# Nanobody variants against a PadR-like transcriptional regulator

The target was a PadR-like family transcriptional regulator from Thermoprotei.

Target sequence, possibly a single domain: MVSETAKKLVLLVLGLADGHIATDTRMQKLAFLVNQEVFNWVKFEANNYGPYSKELMKAVDELEKEGKLVYVWDNDGVSRYYLTEKGKQDAKKLLEQLKDEDEDKLKRAMEIIQRHKDDALPYLIAYVYKYYPEYAEKSKIKDKVEEWIRYYHP

Starting nanobody, numbered sequentially rather than by an antibody scheme: QVQLVESGGGMVQPGGSLRLSCAASGFTIDDYQSSWVRRAPGKGPEWVSYIVGRVDFILYADSVKGRFTISRDNAKNTLYLQMNSLKPEDTALYYCARRELGRTLVIYWGQGTQVTVSS

The two are predicted to dock like this:
């Protein structure tokens, strides 16, 4: 069963990212940062490629079935997430609710997305591993990411 | 059960137009992500356009944007591709495809219809 908070996190992250995100990696890492730093709505686990939430991905699937999100693959094999008009309406309502309930938390989430939404993927991954090393413990790419940390100084 | 039948292909000169049709049976086209995919000689499949039925969401590959238009007729359970300003590079076998919802790669294909653009 997909929790309502997992759907909220997906809608929030996509809504704050102007309705679209390219790559599964970016979707997971942006949602992870907003979740860990602001809302703690969803449990993430350490996985072979850093933090991952199956619940988040089930929420993506549910939102697609509800007509609120579209998931496509382009010709370069890049996955893309788009909010539909229905999804944008729901995201707008959610942002209004969050502003009324706790405007400071909404501002923190906005700052995280603004700061990281356009990061190069190696930088974003390095940032997550540097500041959340407990989620990197099972990583199969840890040596490569340590090179990225030294290079990017995130 | 699930069947997709493409038609409307043919030979046309550069700058010409063609309209492809895809008759769907065994499912309601509005319930799924539908697309046109083409395969040029010696090349792998290239996604040309997506349409998600229950929402007004349409995407085009950059190579066809502004020249091709995807649409559907729910009453006829049919998908269309209007192709204008055709170029020799558009020569390919064009398939209608239905994609399962979710993040799977399960795709149902038709037999394809050949489009040939040459002087």
């Amino acid at each position: 069963m997909v929790s309502e908070t997992a759907k909220k996190l997906v809608l929030l992250v996509l809504g704050l990212a102007d309705g679209h995100i390219a790559t599964d990696t970016r979707m997971q890492k942006l949602a992870f940062l907003v979740n860990q730093e602001v809302f703690n709505w969803v449990k993430f686990e350490a996985n072979n490629y850093g933090p991952y939430s199956k619940e988040l991905m089930k929420a993506v699937d549910e939102l697609e079935k509800e007509g609120k999100l579209v998931y496509v693959w382009d010709n370069d094999g890049v996955s893309r997430y788009y909010l539909t008009e229905k999804g944008k309406q729901d995201a707008k309502k959610l942002l209004e609710q969050l502003k009324d309930e706790d405007e400071d938390k909404l501002k923190r989430a906005m700052e995280i997305i603004q700061r990281h939404k356009d990061d190069a993927l190696p930088y974003l991954i390095a940032y997550v591993y540097k500041y959340y090393p407990e989620y990197a413990e099972k990583s199969k790419i840890k040596d490569k990411v340590e090179e990225w940390i030294r290079y990017y100084h995130p | 059960q699930v069947q997709l039948v493409e038609s409307g292909g043919g030979m046309v000169q550069p700058g010409g137009s063609l309209r492809l049709s895809c008759a769907a049976s065994g499912f309601t086209i509005d319930d799924y992500q539908s697309s046109w995919v083409r395969r040029a000689p010696g090349k792998g499949p290239e996604w040309v356009s997506y349409i998600v039925g229950r929402v007004d969401f349409i995407l085009y590959a950059d190579s066809v944007k502004g020249r091709f238009t995807i649409s559907r007729d729910n009453a006829k359970n049919t998908l269309y591709l209007q192709m204008n300003s055709l170029k020799p590079e558009d020569t390919a076998l064009y398939y209608c495809a239905r994609r399962e919802l979710g993040r799977t790669l399960v795709i149902y294909w038709g037999q394809g219809t050949q489009v040939t653009v040459s002087s």

All structures and binding effects described here were computed, not measured.

## 1. R99F

The swap R99F, in the nanobody's CDR3, was predicted to weaken binding relative to the starting design. The arginine had only grazed target residues Y71, V72 and W73, yet the phenylalanine mutant could not be placed reliably on the target. Those light contacts did not explain the loss, and R99 was retained.

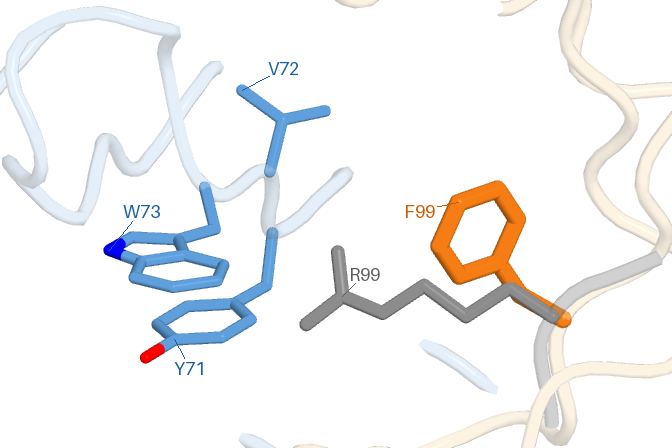
R99F beside target Y71, V72 and W73, with the old side chain gray, the new one orange and target residues blue. The close-ups each come from a single predicted structure, whose polar contacts are dashed; the discussion ignores those that don't recur across predictions.

## 2. R103L

Predicted binding weakened with R103L, also in CDR3. R103 had rested against target M57 and Y71 and formed a salt bridge with target D61. The mutant had no dependable pose and was set aside. Leucine cannot pair with a carboxylate, so losing the charge was a plausible cause.

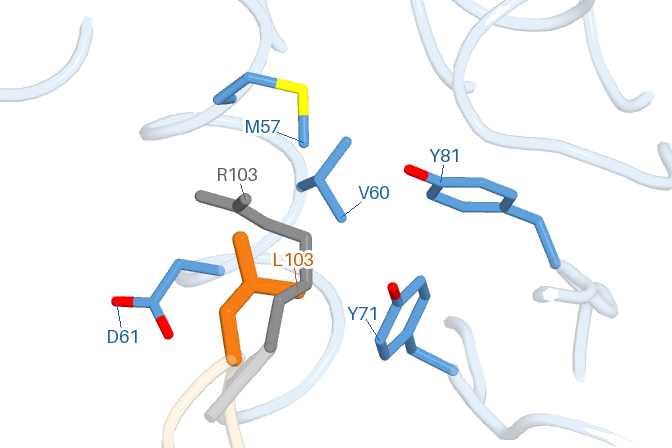
R103L with target M57, D61 and Y71.

## 3. L59V

In CDR2, L59V was predicted to weaken binding greatly. Leucine had lain against V72 and Y82 on the target's strands, whereas valine gave no convincing complex. Valine is hydrophobic too, but shorter and branched nearer the backbone, which suggested that reach and shape mattered here. L59 stayed.

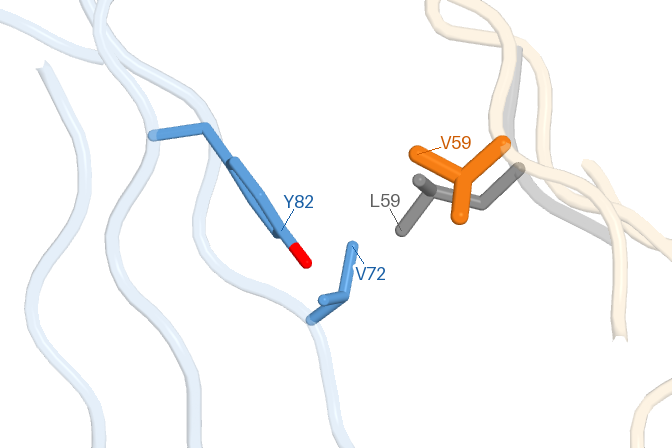
L59V with target V72 and Y82.

## 4. Q33L

The CDR1 swap Q33L was predicted to strengthen binding, and this mutant became the best design so far. Glutamine had hydrogen-bonded to the backbone of target Y71, while leucine only brushed target E64, V70, Y71 and V72. Binder L59 also lost its packing against target V72. These contacts did not account for the gain, although a nonpolar side chain may have better suited the target's nearby valines.

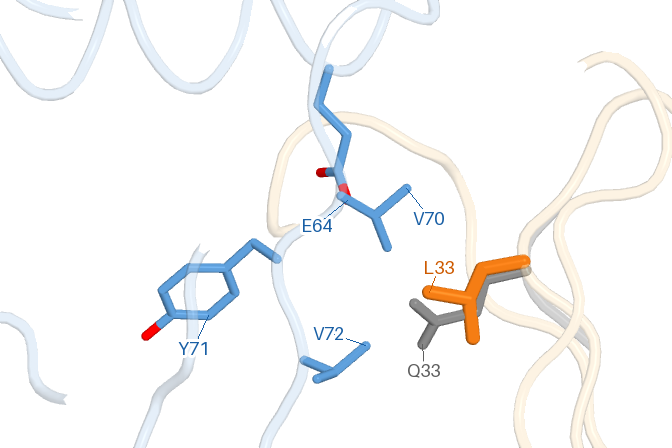
Q33L with target E64, V70, Y71 and V72.

## 5. L59I and R99Y

Adding L59I in CDR2 and R99Y in CDR3 sharply weakened predicted binding, and neither was kept. In the best design so far, L59 leaned on target Y82, while R99 now made a salt bridge with target E64 and a hydrogen bond to the target's Y71 backbone. No reliable pose emerged for the mutant. Tyrosine could not have preserved that salt bridge, but the effects of the two swaps were not separable.

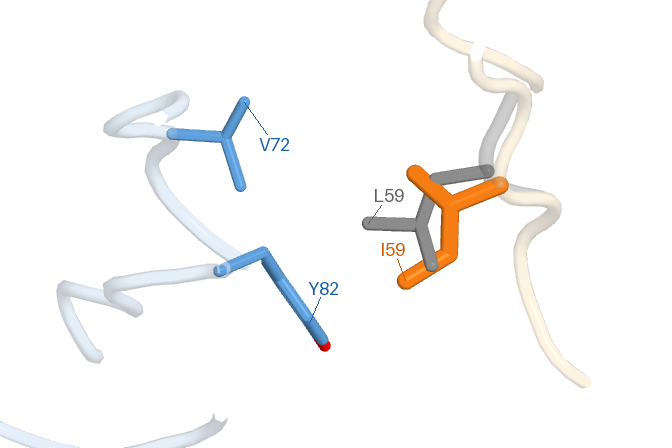
L59I with target V72 and Y82, the mutant overlaid on the earlier design's pose.

## 6. Y50T

Y50T in CDR2 was predicted to weaken binding severely and was dropped. Tyrosine had covered target V72 and hydrogen-bonded to the backbone of target W73. With threonine, the nanobody's placement was uncertain. Threonine also carries a hydroxyl, but it probably could neither reach that backbone nor replace the ring's broad surface.

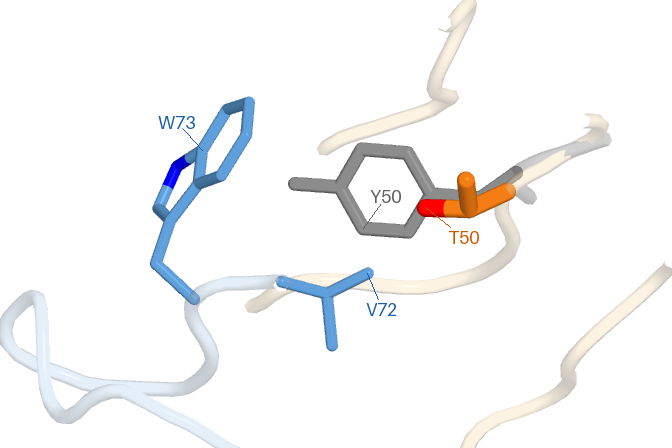
Y50T with target V72 and W73.

## 7. G102H

Modelled binding weakened when CDR3 carried G102H, so glycine remained. Its backbone had hydrogen-bonded to E64 on a target helix. Histidine merely skimmed target E64 and K65, and neighbouring binder L101 lost its packing against E64. Adding a side chain may have kept the loop from sitting close to the helix.

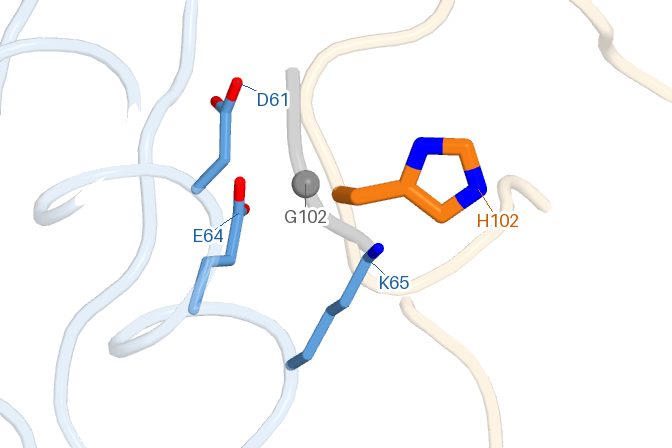
G102H with target D61, E64 and K65.

## 8. I29L and D30S

Together, the CDR1 swaps I29L and D30S were predicted to weaken binding and were not carried forward. Neither position made persistent contact with the target before or after, so the contacts offered no explanation. An indirect effect on loop shape or charge was possible.

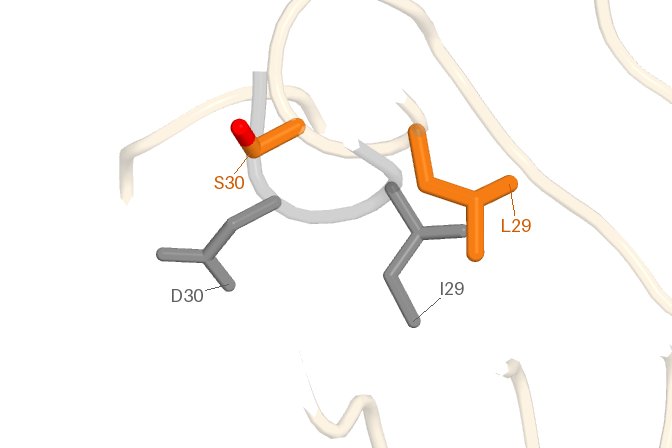
I29L and D30S, with no target residue near enough to be drawn.

## 9. V52A and L101P

Combining V52A in CDR2 with L101P in CDR3 weakened predicted binding, and both were discarded. In this comparison, position 52 made only glancing contact with target V70 as either valine or alanine. L101 had packed against target E64, whereas proline just grazed target E64 and K65. Reduced packing or a constrained loop could have contributed, but neither swap was tested alone.

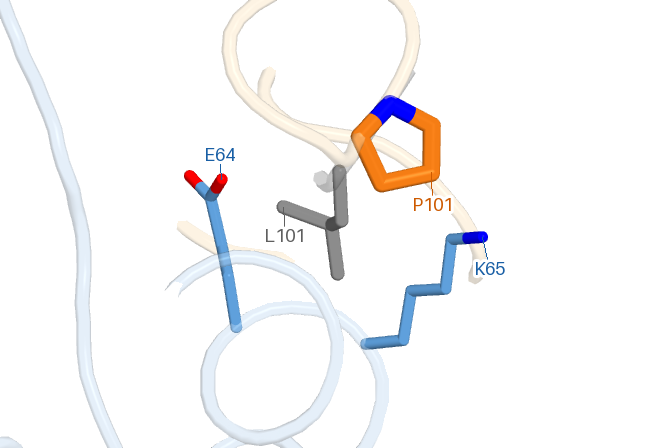
L101P with target E64 and K65.

## 10. T104R

T104R in CDR3 was predicted to strengthen binding and joined Q33L in the best design so far. Threonine had made no lasting target contact. Arginine formed a salt bridge with target D61 and lay against target Y71, while binder R103 gave up its contacts with target M57, D61 and Y71. The new arginine thus took over much of its neighbour's role, perhaps reaching this acidic and aromatic patch from a more favorable position.

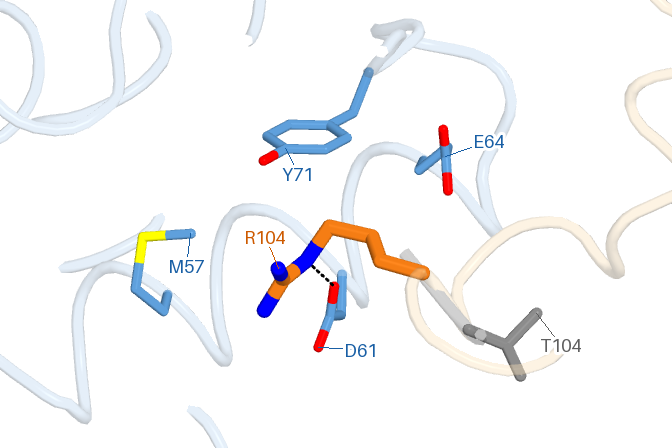
T104R with target M57, D61, E64 and Y71.

## 11. G102V

With G102V in CDR3, computed binding weakened substantially, and the swap was rejected. Valine packed against target D61 and K65, but glycine's backbone hydrogen bond to target E64 was gone. Binder R103 returned to target D61 and Y71, while binder R104 lost its packing against Y71. As with histidine, added bulk appeared to disturb the loop's fit.

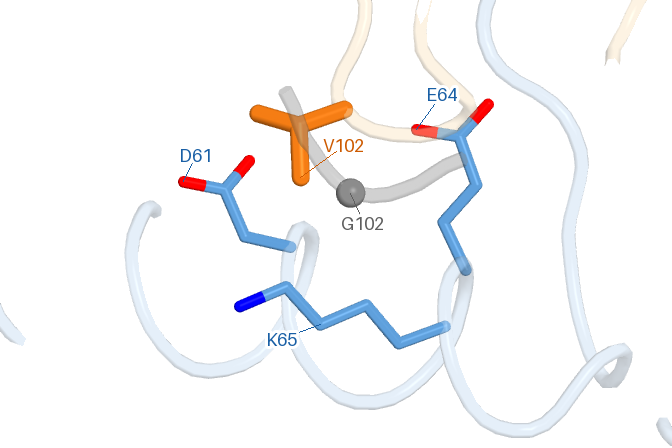
G102V with target D61, E64 and K65.

## 12. L59D

The CDR2 swap L59D was predicted to weaken binding, leaving the best design so far unchanged. Leucine's packing against target Y82 dwindled to a faint contact with aspartate. A short, charged side chain was probably a poor partner for the aromatic ring, and, like valine, it lacked leucine's nonpolar reach.

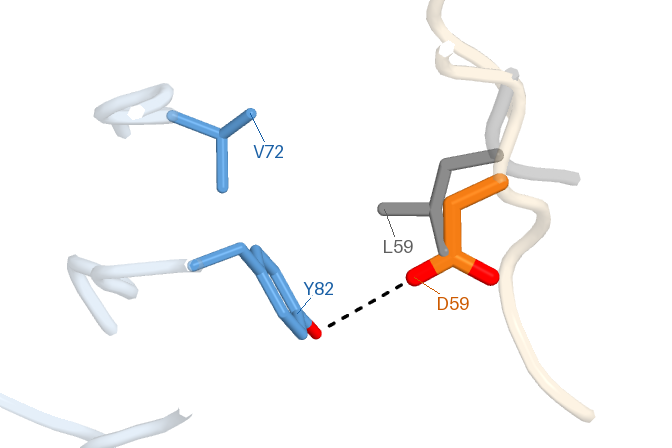
L59D with target V72 and Y82.

## 13. V52W and G102I

V52W in CDR2, paired with G102I in CDR3, was predicted to weaken binding, and neither was retained. Tryptophan extended valine's contact with target V70 to target E64 and G67, and binder L33 gained packing against V70. Isoleucine met target K65 but lacked glycine's backbone bond to E64, and binder R54 lost its hydrogen bond to the K65 backbone. The result matched the other swaps at position 102, though tryptophan's own effect remained unknown.

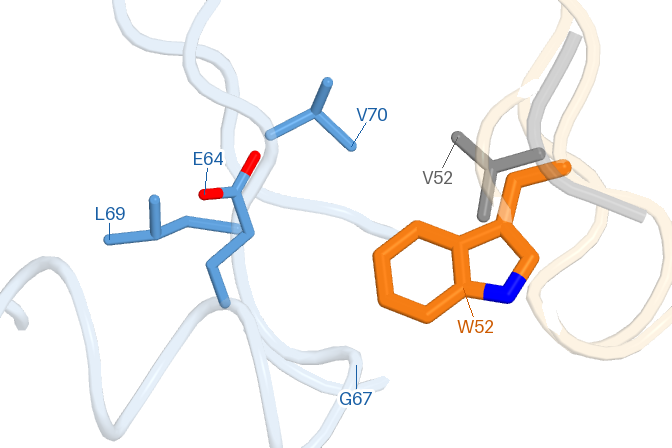
V52W with target E64, G67, L69 and V70.

## 14. F57K

F57K in CDR2 greatly weakened predicted binding, so phenylalanine stayed. Its ring had spanned target V70 and Y82, whereas lysine kept only Y82. Binder R54 lost its bond to the target's K65 backbone, and binder V55 left target G67. New packing of binder Y50 against target W73, and of binder R104 against target M57, did not compensate. The ring probably helped seat CDR2 on the strands.

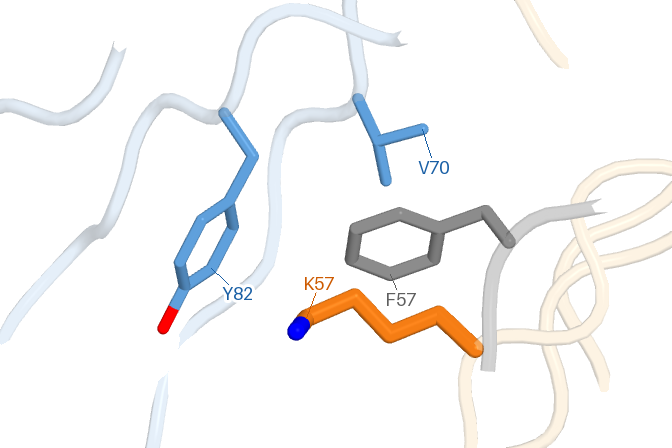
F57K with target V70 and Y82.

## 15. S34M and V52L

S34M in CDR1 and V52L in CDR2 were together predicted to strengthen binding, and both were kept. Position 34 had no stable target contact as either serine or methionine, and L52 touched target V70 more lightly than valine had. Binder L33, however, gained packing against V70. The pair may have adjusted how the loops sat, but neither swap could be credited individually.

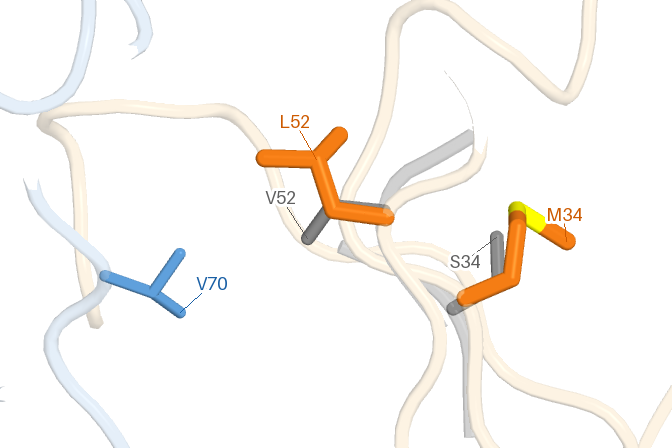
V52L and S34M with target V70.

## The final design and what the predictions favor

The best design overall carried Q33L, S34M, V52L and T104R. It was predicted to bind far more strongly than the start, with moderate confidence in its modelled interface.

Final sequence: QVQLVESGGGMVQPGGSLRLSCAASGFTIDDYLMSWVRRAPGKGPEWVSYILGRVDFILYADSVKGRFTISRDNAKNTLYLQMNSLKPEDTALYYCARRELGRRLVIYWGQGTQVTVSS

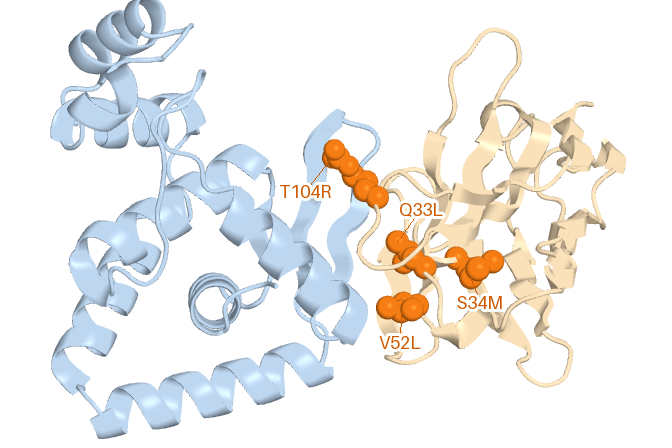
The final complex, with the target pale blue, the binder pale orange and side chains that differ from the start as orange spheres.

Along the target's strands, the predictions favor aromatic and hydrophobic binder side chains: L33 against target V70, Y50 against V72 and the W73 backbone, F57 across V70 and Y82, and L59 against Y82. Binder V55 met target G67 and T84, while framework residues E46 and W47 engaged the target's W73–N75 stretch, though these binder positions were never varied.

Near the acidic helix, they favor arginines and a close-fitting CDR3. Binder R99 paired with target E64 and bonded to the target's Y71 backbone, while binder L101 and the G102 backbone also engaged E64. Binder R104 packed against and hydrogen-bonded to target Y71, but its earlier salt bridge to target D61 was absent from the final model.

The predictions argue against adding bulk at binder position 102, removing the rings at 50 or 57, or replacing L59 or the CDR3 arginines at 99 and 103. They support M34 and L52 only as a pair, and they give no reason to assume that extra contacts alone improve a design.